The target is an HxlR family transcriptional regulator from Bacteroidota.

Target sequence: MLPKGTNIVSERNQLPSGNRLNSGNDMVTKEHICNDFNDCPITATMEVIGGKWKPVILYNLLSGTRRFGEIAVRIPTISRKVLTEQLKEMERDGLVIREQYEEIPPRVEYSLTDKSRSLTSVFKEIADWGNENLLATRPPDPGDKQ

Starting binder: SKKAKKAKLKKMLKQLVKLVAEKIKKLKAGGASPADIAKFIKEVQDDFDDLFEMYLFLLDDEDDD

This is the structural model for those sequences.
């Protein structure tokens, strides 16, 4: 039985010279209450939109309705099998709408639900952060071209 | 049934492959430019991808009814 001494907090606080012995500084605050995986809004969100492919698929659909092949071309590293599996999960979770048209040959299109479209600003912030911090390329200021 | 739908889609895919191959052959024999053939191939690529997606979409549901 060796459960004691478990440290769930970060050793480093961003405060410059504060004498804050802040053992709770692992980003757990009242605003980010994660008392339970089911109660944490970050966890709940990532269970639905997280993973390697779903954020990128959502981001590519922000510009409008696309046929299956049009999505696949924009994500060249995903297989068509995996893309179908991801889209099927996203449809079940209410993120995308799959429409099959009875023309000859038949056609399939995907678009975002209103729920997913409400994530537009979230994904733009994520993309901006990735550009500034991971890709070493800085995007133009948001008001620069608008 | 889902099994019958999968078999129908697989048959449609095979028929589309054959039709496209025959159409390309006729286009070449009729003197179509490489650009015309490339345009035709691009136009049918989405049709193939959609049929393939429909088939893949049913794969996980074979025994889930």
């Amino acid at each position: 039985m060796l459960p004691k001494g478990t440290n769930i907090v970060s050793e480093r606080n961003q405060l410059p010279s504060g004498n804050r012995l802040n053992s709770g500084n692992d980003m757990v605050t009242k605003e980010h209450i994660c008392n339970d995986f089911n109660d944490c809004p970050i966890t709940a969100t990532m269970e639905v939109i997280g993973g390697k492919w779903k954020p990128v698929i959502l981001y590519n659909l922000l510009s409008g309705t696309r046929r299956f092949g049009e999505i696949a071309v924009r994500i060249p590293t995903i297989s068509r099998k995996v893309l179908t599996e991801q889209l099927k999960e996203m449809e079940r979770d209410g993120l995308v709408i799959r429409e099959q048209y009875e023309e000859i040959p038949p056609r399939v299109e995907y678009s975002l639900t209103d729920k997913s479209r409400s994530l537009t600003s979230v994904f733009k912030e994520i993309a901006d952060w990735g550009n500034e911090n991971l890709l070493a390329t800085r995007p133009p200021d948001p008001g620069d071209k608008q | 049934s889902k099994k019958a739908k999968k078999a129908k889609l697989k048959k449609m895919l095979k028929q589309l492959v054959k039709l496209v191959a025959e159409k390309i052959k006729k286009l070449k024999a009729g003197g179509a430019s490489p650009a015309d053939i490339a345009k035709f191939i691009k136009e049918v690529q989405d049709d193939f991808d959609d049929l393939f997606e429909m088939y893949l979409f049913l794969l996980d549901d074979e025994d889930d009814d």

All structures and effects on binding here are a prediction model's best guesses, and none has been measured.

We begin with three mutations in the binder's second helix: D47→E, F52→Y and E53→R. Together they are computed to be strongly unfavorable, and the model can no longer place the binder reliably. Originally, D47 pairs with the target's R67, F52 rests against its R80, and E53 forms a salt bridge with its R98 and a hydrogen bond to its Y110. Reversing the charge beside R98 is a plausible culprit, but the three effects cannot be separated.

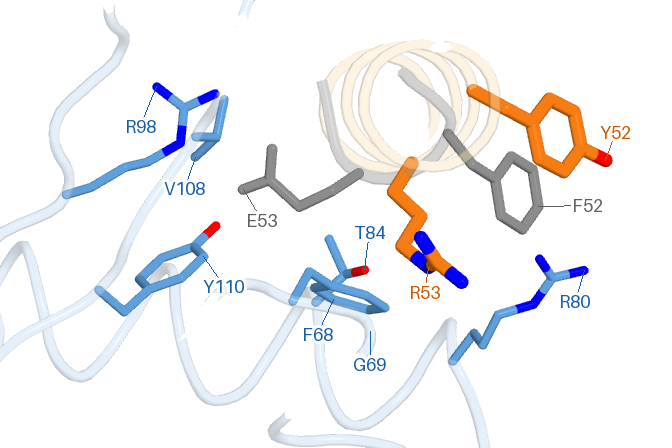
E53→R and F52→Y near the target's R80, R98 and Y110, with old side chains in gray, new ones in orange and target residues in blue. Dashes in these pictures mark polar contacts in a single prediction; the text goes by what most predictions agree on, which may be fewer bonds.

Back on the starting sequence, our baseline, M54→L is predicted to bind more weakly. The methionine lies against the target's Q100, P106 and V108, whereas leucine gives no dependable pose. A branched side chain may fit poorly where a slender, flexible one did.

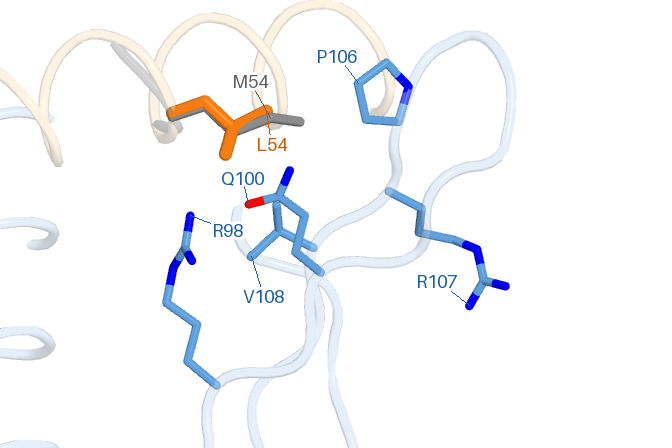
M54→L beside the target's Q100, P106 and V108.

A38→R, earlier in the second helix, is predicted to be neutral. Neither side chain keeps any contact with the target, so the baseline stays.

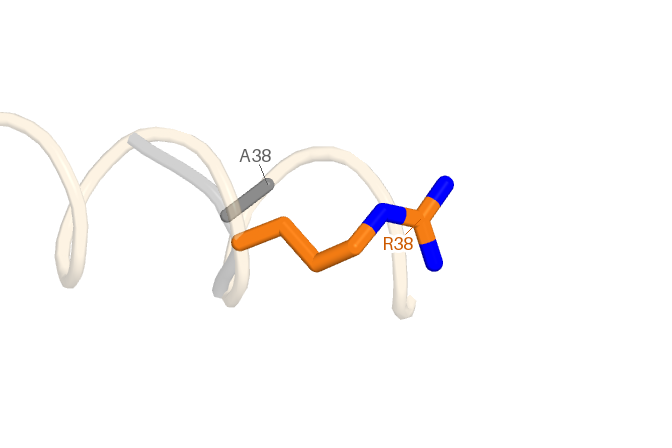
A38→R, with no target residue close enough to be drawn.

With M54→F, the prediction is for weaker binding. Again the complex becomes uncertain. Both replacements are hydrophobic, which suggests that the surface around the target's P106 and V108 is particular about shape.

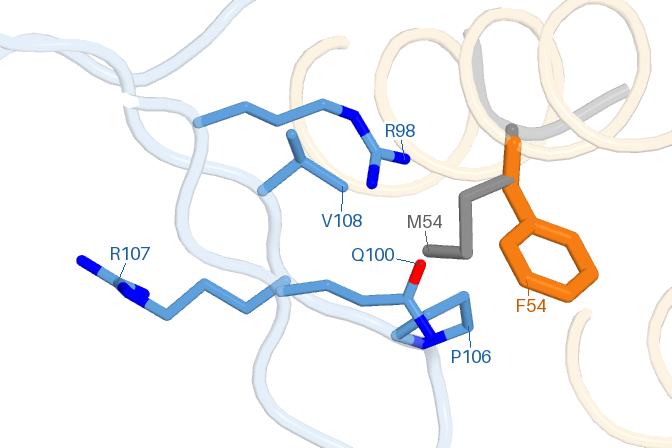
M54→F with the target's Q100, P106 and V108.

F52→P is predicted to be highly deleterious. Phenylalanine leans on the target's R80, and with proline no clear binding mode emerges. Proline lacks the backbone hydrogen that a helix needs, so the damage probably extends to the helix itself.

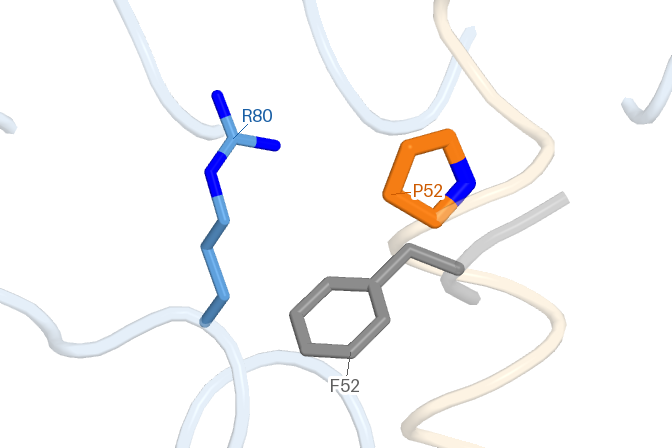
F52→P next to the target's R80.

The next design combines D50→P, M54→E and F57→I, and is computed to be unfavorable, with no trustworthy pose. In the baseline, D50 pairs with the target's R67 and hydrogen-bonds to the backbone of its V108, while F57 sits against its T84, K88 and R98. A helix breaker, a charge in M54's largely nonpolar site and a lost aromatic ring could each contribute.

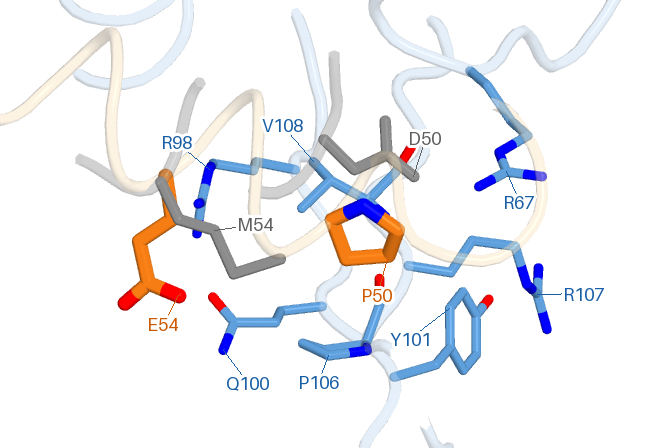
D50→P and M54→E, laid onto the baseline's pose, near the target's R67, Q100, P106 and V108.

On its own, D50→Q is predicted to be deleterious, and the binder's placement is again unresolved. Glutamine can hydrogen-bond, but it is longer and uncharged. Presumably the short aspartate is suited to engaging both the target's R67 and the V108 backbone.

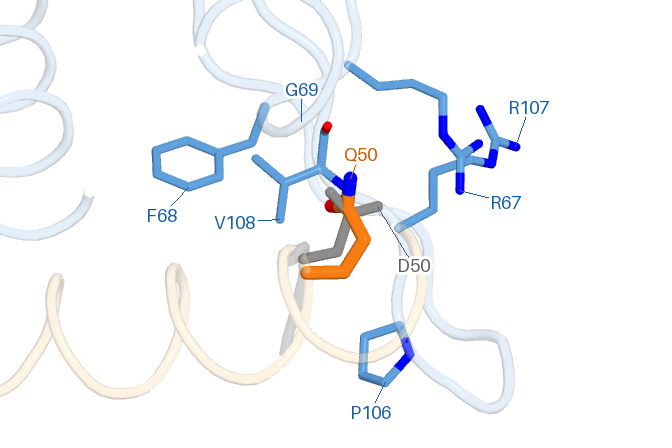
D50→Q among the target's R67, R107 and V108.

Near the end of the second helix, D60→L is predicted to bind more tightly. The aspartate sits close to a like charge, the target's E85. Leucine removes that charge and settles against T84, E85 and K88, whose side chains all offer nonpolar carbons. This apparently outweighs losing the hydrogen bond from the binder's F57 backbone to K88. The design becomes the baseline.

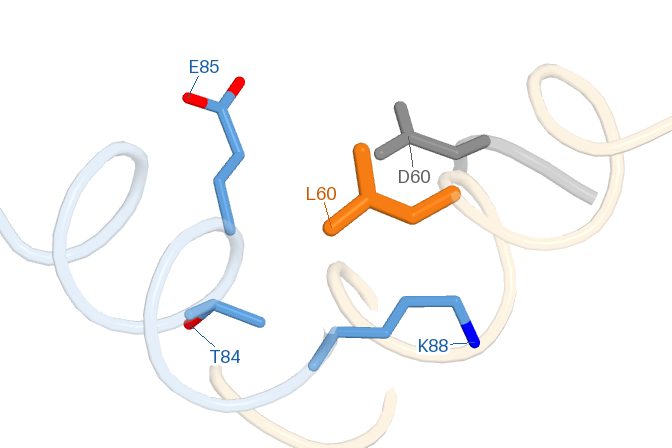
D60→L against the target's T84, E85 and K88.

E53→W is computed to be very unfavorable. The glutamate nestles against the target's F68 and V108 while bonding to R98 and Y110. Tryptophan cannot form the salt bridge and is probably too bulky, and the model finds no convincing complex.

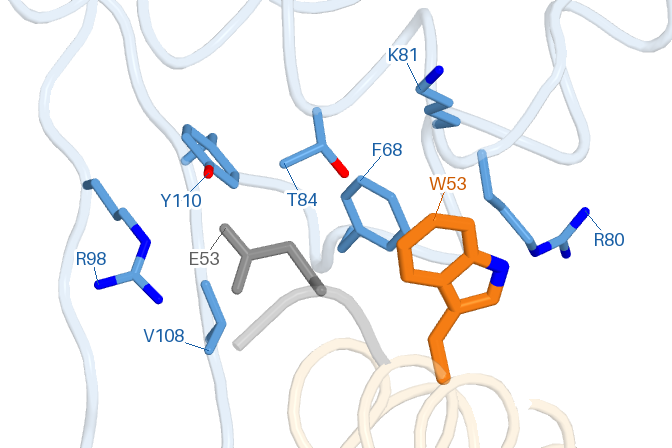
E53→W, laid onto the baseline's pose, among the target's F68, R98, V108 and Y110.

Taken together, L51→E, L60→A and D64→N are predicted to bind far more weakly, leaving the pose undefined. L51 had touched the target's P106, and L60 had covered its T84, E85 and K88, while D64 in the binder's tail had no lasting partner. Losing the two leucines seems the likelier cause, though no mutation is isolated.

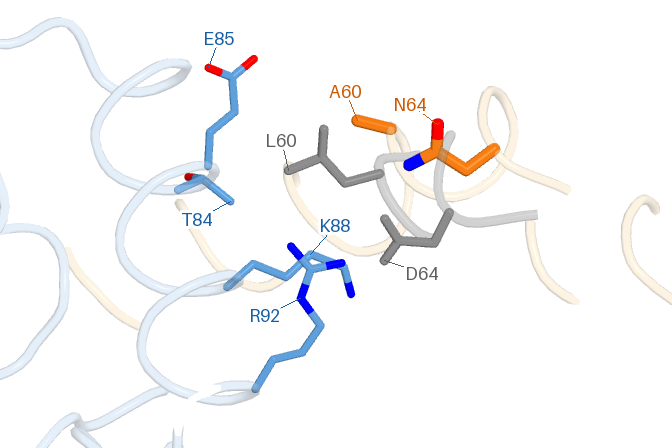
L60→A and D64→N, laid onto the baseline's pose, near the target's T84, E85, K88 and R92.

In the binder's first helix, L16→Y is predicted to be beneficial. Leucine makes no steady contact, but tyrosine reaches P105 and P106 in a target loop, and aromatic rings often stack well on proline. The binder's M12 also picks up the target's I104, while its D46 eases away from R67 and the like-charged E70. We carry Y16 forward.

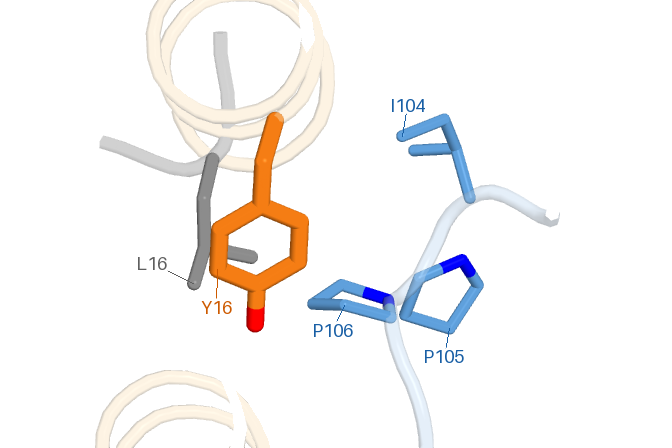
L16→Y beside the target's I104, P105 and P106.

D49→Y is computed to be unfavorable. Tyrosine still touches the target's G69 and R80, but the aspartate's salt bridge to R80 is gone. In this baseline, that may leave the arginine without an acidic partner.

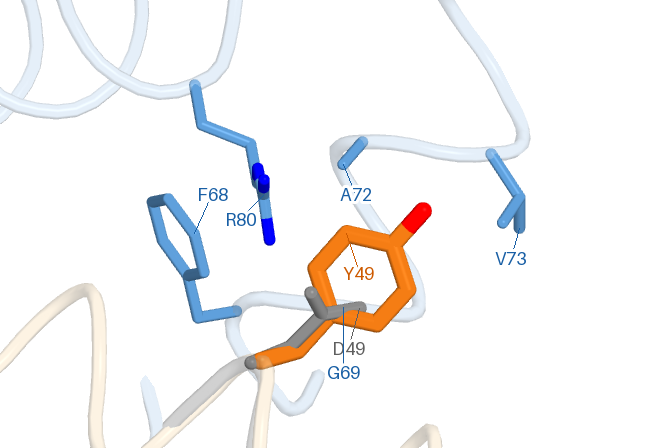
D49→Y near the target's G69 and R80.

Now we take D46→L, D49→L and F52→E together, and the design is predicted to bind more tightly. D46 only grazes the target's R67, whereas L46 lies against G69 and E70. L49 keeps the contacts with G69 and R80, and the salt bridge to R80 now comes from E52. The binder's D50 gains contact with R67 and a hydrogen bond to the G69 backbone, though its L56 loses touch with K81. Moving the acid may free position 49 for a nonpolar side chain, but the credit belongs to the set, which becomes the baseline.

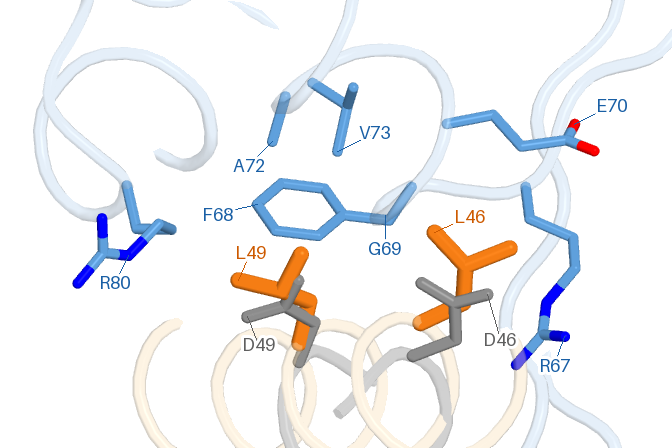
D46→L and D49→L near the target's G69, E70 and R80.

For E53→D, the predicted effect is neutral. The shorter acid keeps its links to the target's F68, R98 and Y110, gives up V108 and adds a hydrogen bond to T84. Unlike tryptophan, it preserves the charge, which seems to matter more than exact length. The baseline retains E53.

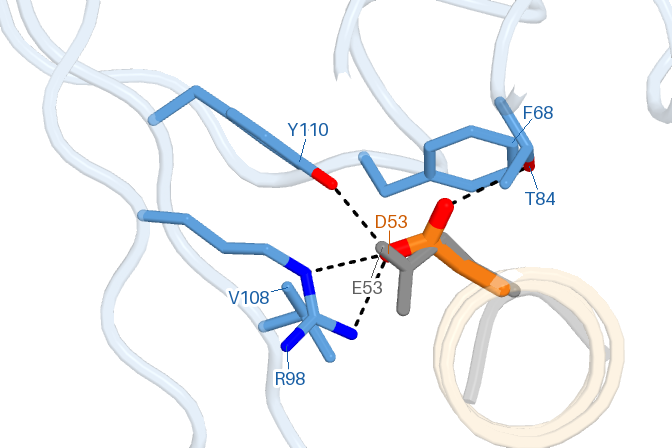
E53→D among the target's F68, T84, R98 and Y110.

L49→E is predicted to be deleterious. Glutamate keeps leucine's neighbors and even forms a salt bridge with the target's R80. However, the binder's D50 loses its G69 hydrogen bond and some contact with R67, and its D47 leaves P106. With E52 already serving R80, another acid probably adds too little to offset this.

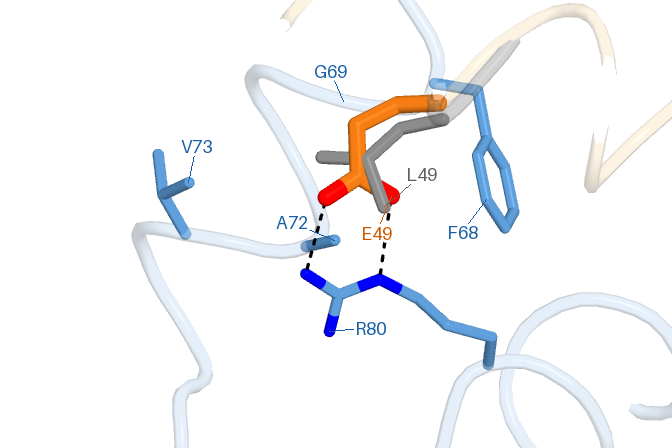
L49→E beside the target's G69 and R80.

D47→S is computed to be favorable. The aspartate pairs with the target's R67 and touches P105 and P106, while serine just hydrogen-bonds to R67. The binder's E43 now takes up a salt bridge with that arginine, alongside D50. Less crowding of negative charge may help, although the contacts alone do not settle why. S47 joins the baseline.

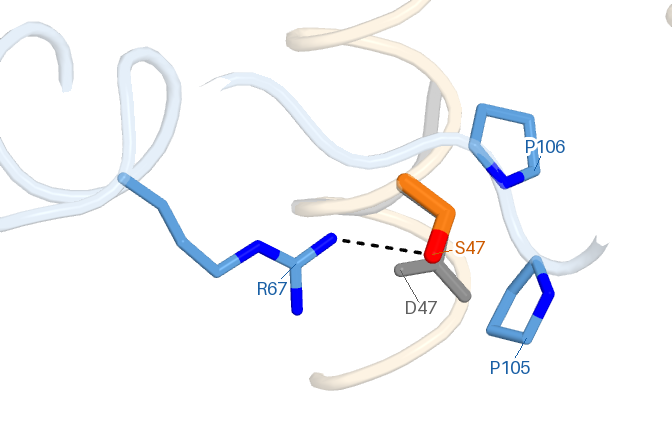
D47→S near the target's R67, P105 and P106.

Q15→R, in the first helix, is predicted to leave binding about the same. Both side chains rest on the target's I104, so the charge finds no partner, and the binder's M12 loses its own contact with I104. Q15 stays.

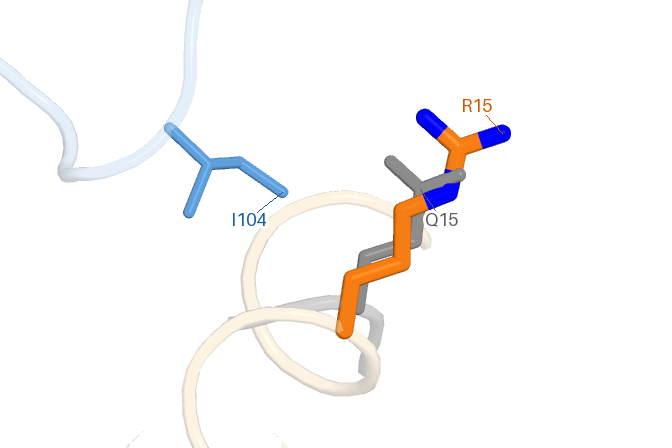
Q15→R next to the target's I104.

The best design therefore carries L16→Y, D46→L, D47→S, D49→L, F52→E and D60→L. It is predicted to bind far more tightly than the starting binder, with a confidently modelled interface.

Final binder: SKKAKKAKLKKMLKQYVKLVAEKIKKLKAGGASPADIAKFIKEVQLSFLDLEEMYLFLLLDEDDD

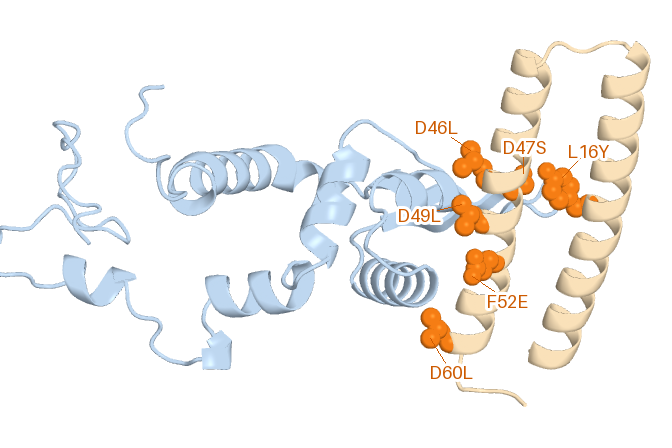
The final complex, with the target in pale blue, the binder in pale orange and the side chains that differ from the start as orange spheres.

So what does this target want? The predictions favor a helix that presents well-placed acids to its arginines. The binder's D50 meets R67 and the backbone of G69 and V108, with E43 and a small, polar S47 also engaging R67. Glutamate or aspartate at binder position 53 meets R98 and Y110. R80 appears to want an acidic partner, supplied in the best design by E52.

Around these charges, the predictions favor nonpolar contact. The binder's L46 and L49 cover the target's G69, and methionine at 54 fits against Q100, P106 and V108. The binder's L56, F57 and L60 cover the stretch from R80 to K88. Its Y16, joined by M12, Q15 and L51, holds the target loop from I104 to P106.

The predictions argue against proline in the binding helix, glutamine at 50, a bulky aromatic at 53, and leucine or phenylalanine at 54. They also disfavor surplus acid, whether at 60 beside the target's E85 or at 49 once E52 is present. An extra salt bridge does not by itself improve predicted binding, and each charge seems to do best where it has a partner and leaves its neighbors' contacts intact.